The target was monothiol glutaredoxin-S10 from Arabidopsis thaliana, and the binder was a helical miniprotein of 94 residues.

Target sequence: MDVVARLASQRAVVIFSKSTCCMSHAIKRLFYEQGVSPAIVEIDQDMYGKDIEWALARLGCSPTVPAVFVGGKFVGTANTVMTLHLNGSLKILLKEAGALWL

Starting binder: SISEKFAKLAEIILDTIKDLAKDNKGNKKLLKALEKNFKEIEQILESVENQLVEQDDPEEAKKEVKAEKKMLKEKIKKVLKKAKELIKKKRKRP

Predicted structure:
């Protein structure tokens, strides 16, 4: 089982992040403002972080963080998440995954 | 509205950069990371703006989003300039 797939399936929202990446922190704040508490994987502090980053690069992530998974499915990086938020689709994905009620 | 949501996102990004600059005590490594992050943020903002322009938005909303992007970039530059000055002050004789 791919390590990214295993970690991403553990919570409704999982964000792969680096502690030095501003957009990683900004995307976390965006989810908190939605009323969602995502699981955070800090790959620059994780023992398997290089393996995780390589797997994220294979998904086409450049930069590799923030990489956002909702309901165990890859949603995208900062560009995609911001676009989905602005057009209202992010809220729908969060409701479908059980991360938002109502 | 899209322009209101974009202004809120710009605020989140700015506050995030301010907090990162404050929490790390003006370290040279942090300054380099913040400068790299700003370049990445500029690229992301350009891409997001282009995708919003392709949507069915009023012309005034597009103008407001462009203005918000310009203001955000200028505010980030001020935060980075202040961080550089703090690093220079720390390198002066104590």
């Amino acid at each position: 089982m791919d390590v990214v797939a295993r970690l991403a399936s553990q919570r409704a929202v999982v964000i792969f992040s680096k502690s030095t990446c501003c957009m990683s922190h900004a995307i976390k704040r965006l989810f908190y403002e939605q009323g969602v508490s995502p699981a955070i994987v800090e790959i620059d502090q994780d023992m398997y972080g290089k393996d995780i980053e390589w797997a994220l690069a294979r998904l086409g992530c450049s930069p590799t963080v923030p990489a956002v998974f909702v309901g165990g499915k890859f949603v995208g990086t900062a560009n995609t998440v911001m676009t989905l938020h602005l057009n209202g689709s992010l809220k729908i994905l969060l409701k479908e995954a059980g991360a938002l009620w109502l | 509205s899209i322009s209101e949501k974009f202004a809120k996102l710009a605020e989140i990004i700015l506050d995030t950069i301010k907090d990162l600059a404050k929490d790390n005590k003006g370290n040279k490594k942090l300054l380099k990371a913040l400068e790299k992050n700003f370049k990445e943020i500029e690229q992301i903002l350009e891409s997001v703006e282009n995708q919003l322009v392709e949507q069915d938005d009023p012309e005034e909303a597009k103008k407001e989003v462009k203005a918000e992007k310009k203001m955000l970039k200028e505010k980030i530059k001020k935060v980075l300039k202040k961080a550089k000055e703090l690093i220079k002050k720390k390198r002066k004789r104590p």

The target's site was mostly helical. It ran from T20, C21 and C22, past M23, H25, A26 and the charged R29 and E33, to a patch formed by N79, M82, T83, H85 and L86. The binder's first two helices lay across it.

Nothing was measured in the laboratory: every structure was predicted, and every effect was judged from the computed interface. Each mutant was made from the best design so far, called the reference, and compared with it. All changes were in the binder.

## Mutant 1

The changes were K5→L, N37→Y, I41→N and Q51→T. K5 had touched target L86, N37 had hydrogen-bonded to the target backbone at T20 and C22, I41 had rested against target C22 and M23, and Q51 had hydrogen-bonded to target T83. Predicted affinity fell sharply. The binder could not be placed reliably, so no single change could be blamed.

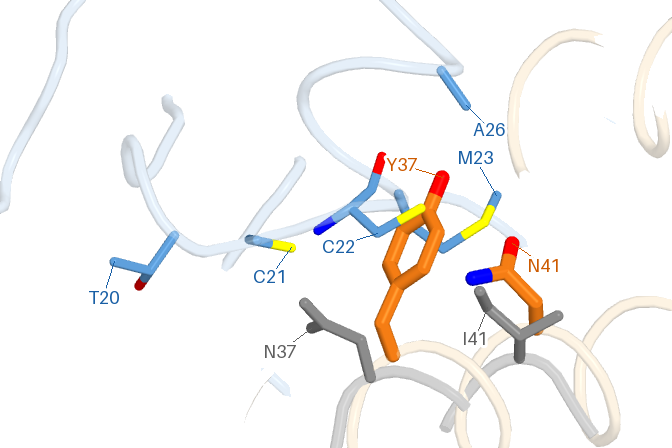
N37→Y and I41→N overlaid on the reference pose near target T20, C22 and M23, with old side chains gray, new ones orange and target residues blue. Each close-up shows one of several predicted models, with close polar atoms joined by dashes; the text goes by what most predictions agree on, which may be fewer bonds.

## Mutant 2

N37→T alone replaced the amide bonded to the target backbone at T20 and C22. Predicted affinity fell. T37 still touched target C22 but made neither hydrogen bond, probably because threonine lacked the reach and the amide group.

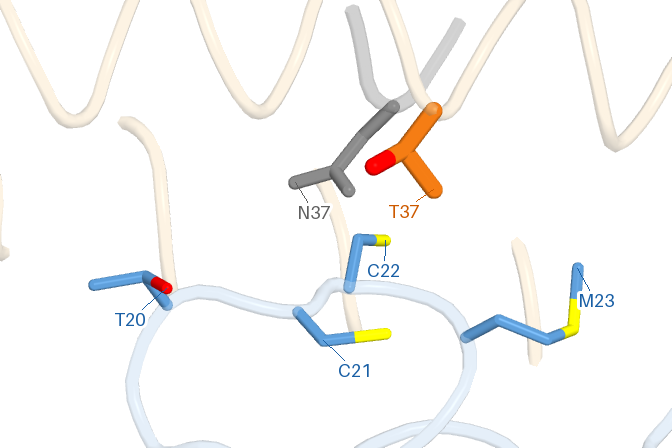
N37→T beside target T20, C21, C22 and M23.

## Mutant 3

V48→P altered a second-helix residue that lay against target N79 and M82. The result was a large fall in predicted affinity, with no dependable binding pose. Proline cannot donate a backbone hydrogen bond and likely distorted the helix.

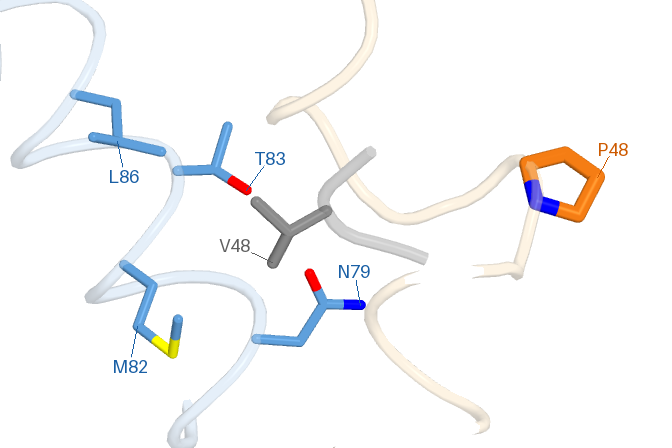
V48→P overlaid on the reference pose near target N79, M82, T83 and L86.

## Mutant 4

This mutant combined K5→R, K8→R, T16→V and L52→V. K5 and L52 had touched target L86, K8 had formed a salt bridge with target E33, and T16 had lain against target C22, H25 and A26. Predicted affinity hardly moved, and the reference stayed. The new side chains preserved those contacts, while R5 added hydrogen bonds to the target backbone at H85 and L86 and V16 reached target R29. Binder N37 lost its bond to target C22, so gains and losses may have cancelled.

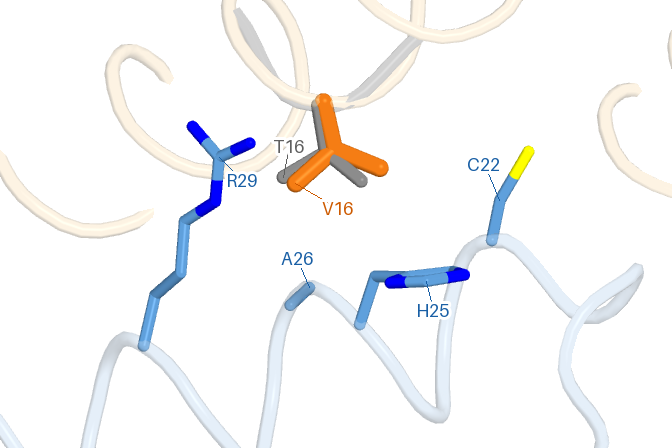
T16→V among target C22, H25, A26 and R29.

## Mutant 5

V48→L enlarged the side chain facing target N79 and M82. Predicted affinity held steady, and the change was not kept. L48 met target M82, T83 and L86, while other contacts lapsed, including that of binder L52 with target L86. The position apparently tolerated a larger, helix-compatible residue without profiting from it.

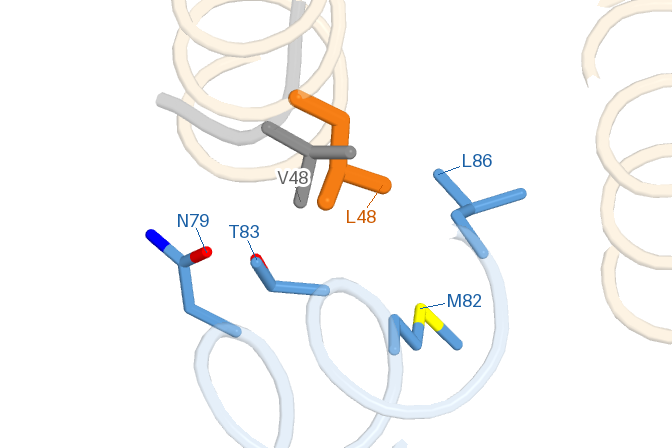
V48→L with target N79, M82, T83 and L86.

## Mutant 6

L9→M, D19→N, L20→I and N37→A were made together. L9 had nestled among target L30, M82, H85 and L86, D19 had paired with target R29, L20 had touched target C22 and H25, and N37 had bonded to the target backbone. This lowered predicted affinity. M9 kept the leucine's partners, but N19 lost the salt bridge, I20 left H25, and A37 only grazed C22. The missing polar interactions were a plausible cause.

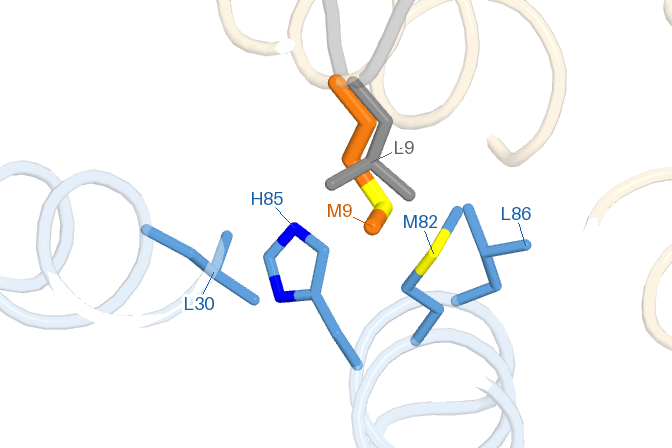
L9→M among target L30, M82, H85 and L86.

## Mutant 7

F6→Y, T16→Y and I41→Y were combined with Q51→T. F6 had touched target L86, T16 and I41 had flanked target C22, and Q51 had bonded to target T83. Predicted affinity dropped steeply, and the model found no convincing placement. Crowding by tyrosines around C22 or loss of the glutamine could have been responsible.

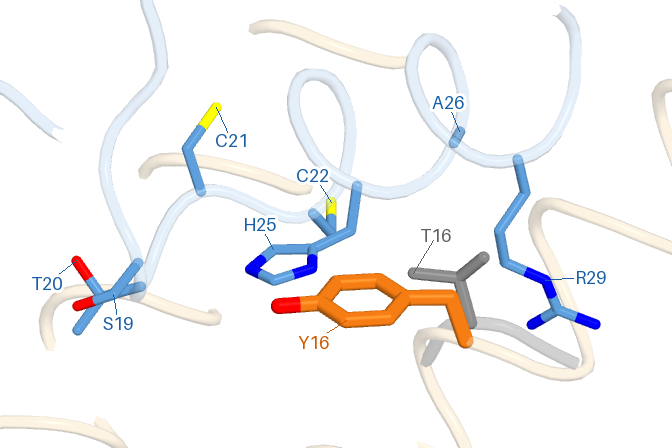
T16→Y near target C22, H25, A26 and R29.

## Mutant 8

K8→R and N37→Q lengthened the residues that paired with target E33 and bonded to the target backbone at T20 and C22, respectively. Predicted affinity rose, and this mutant became the reference. R8 kept the salt bridge and also packed against E33, while Q37 retained both backbone bonds. Unlike the other replacements at position 37, glutamine preserved the amide, though the gain could not be assigned to either change alone.

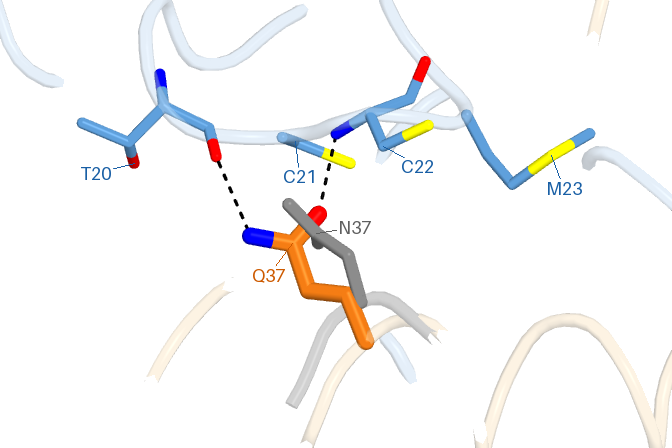
N37→Q beside target T20, C21, C22 and M23.

## Mutant 9

K5→L was paired with the reversion R8→K. In the new reference, K5 had hydrogen-bonded to the target backbone at H85 and touched L86, and R8 had lain along target E33. A fall in predicted affinity followed. L5 still touched L86 but could not form the hydrogen bond, and K8 kept the salt bridge without the packing. Either loss may have mattered.

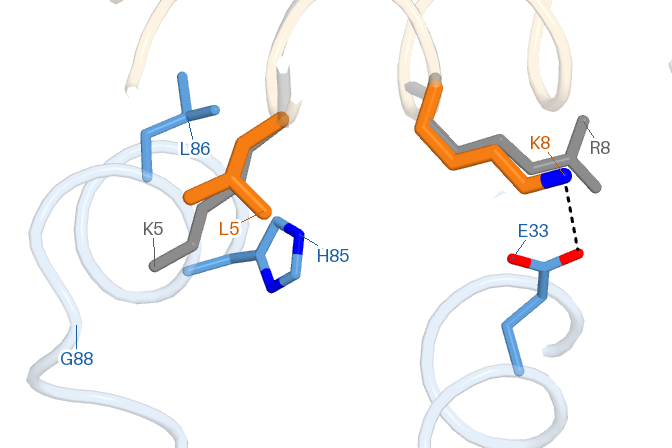
K5→L and R8→K with target E33, H85 and L86.

## Mutant 10

The changes were F6→Q, T16→V, I17→V and Q51→L. F6 had rested on target L86 and I17 on target C22, while T16 and Q51 had hydrogen-bonded to target R29 and T83, respectively. Predicted affinity fell a long way. Q6 and V17 scarcely reached their partners, and V16 and L51 packed without hydrogen bonding. Since V16 had been tolerated in mutant 4, the other changes were likelier causes.

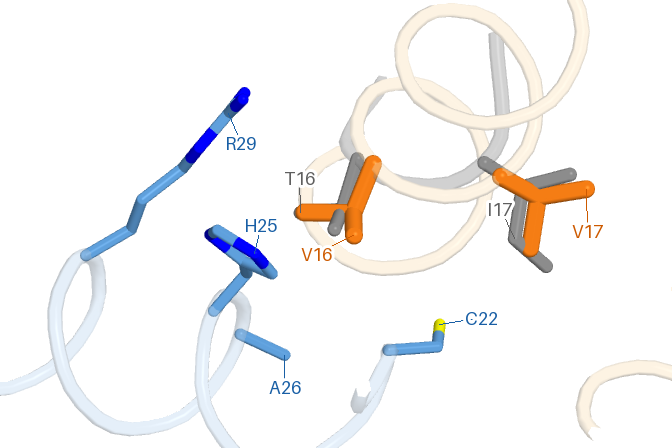
T16→V and I17→V near target C22, H25, A26 and R29.

## Mutant 11

L20→I reshaped a side chain touching target C22 and H25. Predicted affinity was essentially unchanged, so the reference stood. I20 kept only the C22 contact, suggesting that reaching H25 from here mattered little.

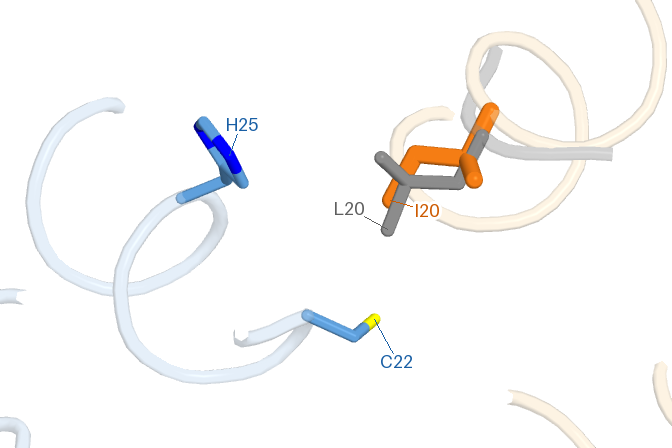
L20→I beside target C22 and H25.

## Mutant 12

T16→E put an acid where threonine had packed against target C22, H25 and A26 and hydrogen-bonded to target R29. Predicted affinity rose, and the change was carried forward. E16 kept the packing and formed a salt bridge with R29, which also exchanged binder D19 for binder D15 as a partner. Glutamate probably suited the spot because its methylene groups could pack while its carboxylate met the arginine.

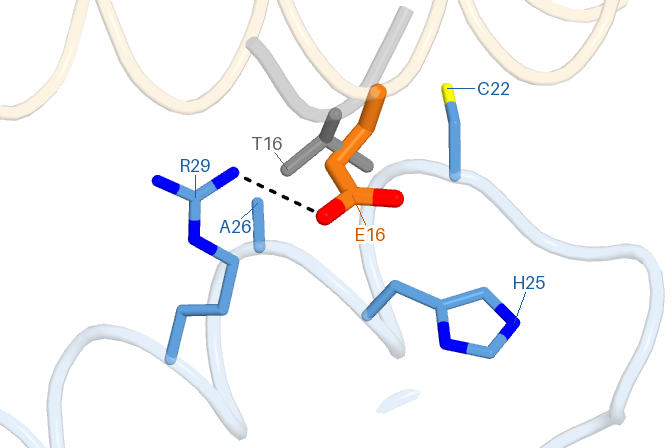
T16→E with target C22, H25, A26 and R29.

## Mutant 13

A33→E altered a second-helix residue with no lasting target contact. There was no appreciable shift in predicted affinity, and the reference was retained. The new glutamate did not engage the target either, which likely explained the indifference.

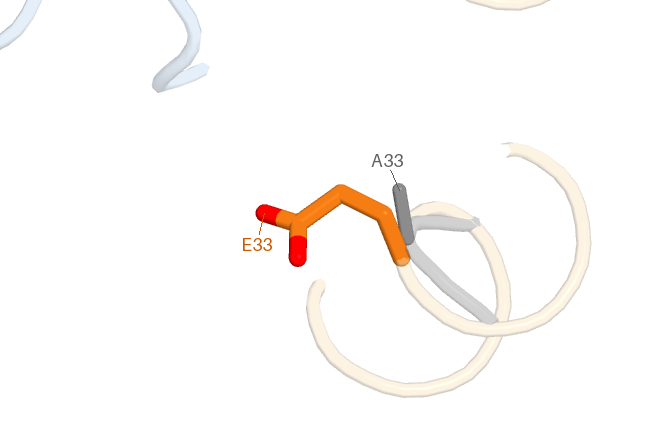
A33→E, with no target residue near enough to be drawn.

## Mutant 14

S47→N and Q51→V replaced the residues hydrogen-bonded to target N79 and T83, respectively. Predicted affinity fell sharply, and the binding pose became uncertain. Every mutant lacking Q51 had now fared much worse, which suggested that its bond to T83 mattered, although that residue was never changed alone.

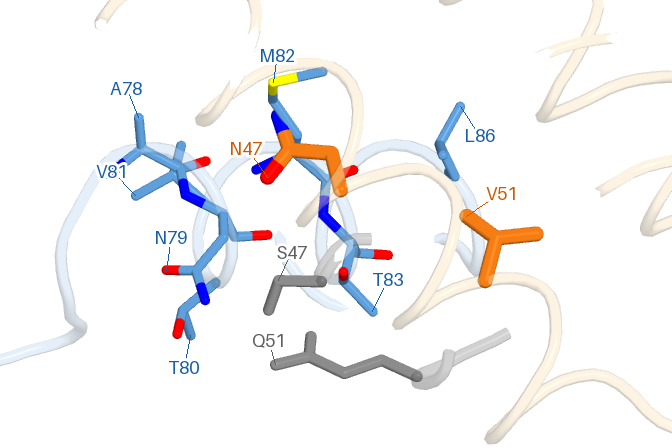
S47→N and Q51→V overlaid on the reference pose near target N79, M82 and T83.

## Mutant 15

D15→F and E16→L put hydrophobic residues in place of the acids paired with target R29. Predicted affinity fell. L16 still lay against target C22, H25 and A26, but F15 merely brushed R29. Packing apparently could not make up for the lost salt bridges.

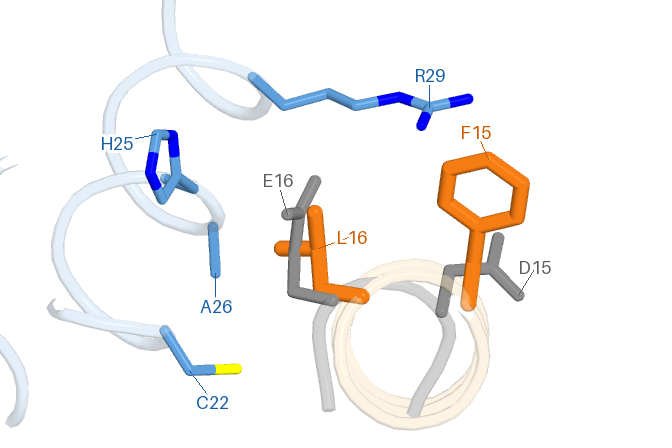
D15→F and E16→L near target C22, H25, A26 and R29.

## Mutant 16

This mutant carried L20→F, A33→E, E40→D and K78→A. In the reference, L20 had only skimmed target T20, E40 had touched target P63, and binder A33 and K78 had made no stable target contact. With these changes predicted affinity rose, and all were kept. F20 packed against target T20 and C22, D40 stayed on P63, and positions 33 and 78 remained out of contact. The aromatic ring filling the edge of the site was the most visible explanation, but it was not tested separately.

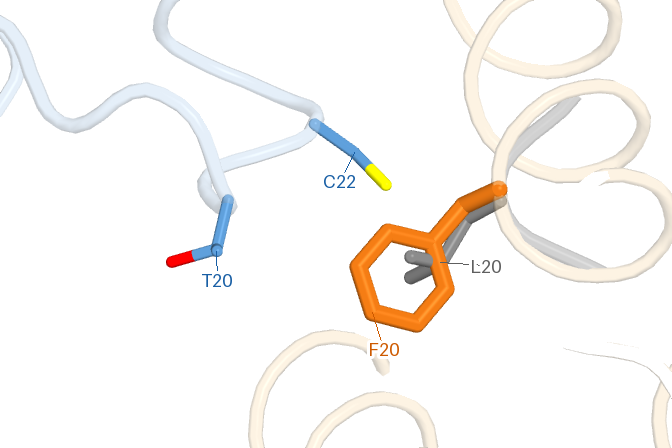
L20→F beside target T20 and C22.

## Mutant 17

F38→E and L52→V were combined. F38 had made no persistent target contact, whereas L52 had rested on target L86. Predicted affinity fell. E38 did not engage the target, and V52 hardly reached L86. Because V52 had been tolerated in mutant 4, a charge replacing F38 may have unsettled the binder's own packing, which the interface contacts could not show.

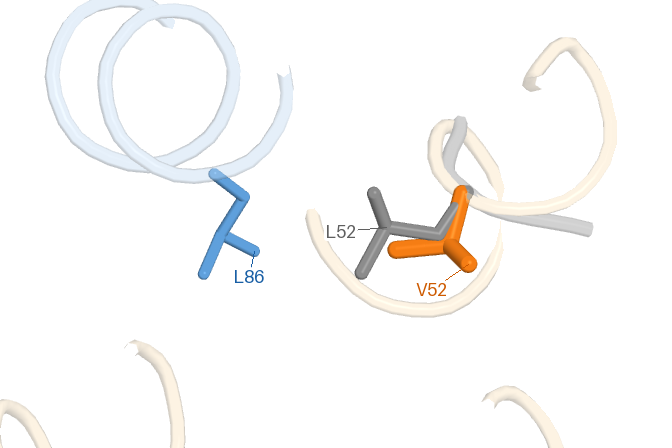
L52→V beside target L86.

## The resulting design

Mutant 16 was the best design overall, with a confidently modelled interface and predicted affinity far above that of the starting binder. It carried K8→R, T16→E, L20→F, A33→E, N37→Q, E40→D and K78→A.

Final binder: SISEKFARLAEIILDEIKDFAKDNKGNKKLLKELEKQFKDIEQILESVENQLVEQDDPEEAKKEVKAEKKMLKEKIKAVLKKAKELIKKKRKRP

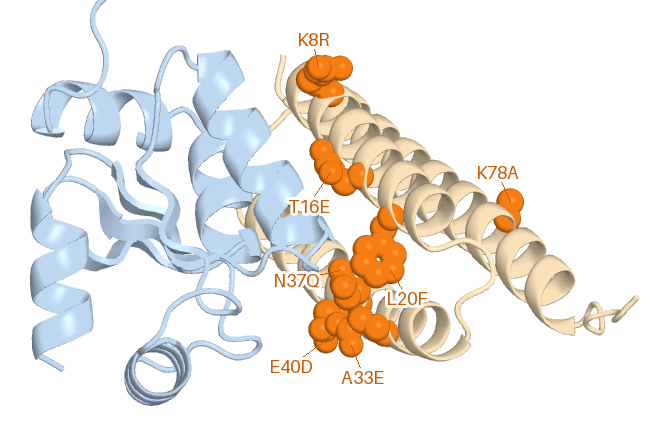
The final complex, with the target pale blue, the binder pale orange and side chains that differ from the start shown as orange spheres.

## What the target wanted

The predictions favored a hydrophobic center bordered by matched polar groups. Binder F6, L9, V48 and L52 covered the target patch around M82 and L86, while I12, I13, I17, F20 and I41 covered the region around target C22, M23 and A26.

The clearest single gain came from glutamate at binder position 16, facing target R29 alongside binder D15. The best design also placed arginine at position 8 against target E33, an amide at 37 against the target backbone at T20 and C22, and a long basic residue at 5 against the target backbone at H85. Binder S47 and Q51 supplied hydrogen bonds to target N79 and T83.

The predictions disfavored proline at binder position 48 and threonine at 37. On the weaker evidence of combined changes, they also argued against replacing Q51, exchanging the acids at 15 and 16 for hydrophobic residues, and crowding target C22 with tyrosines.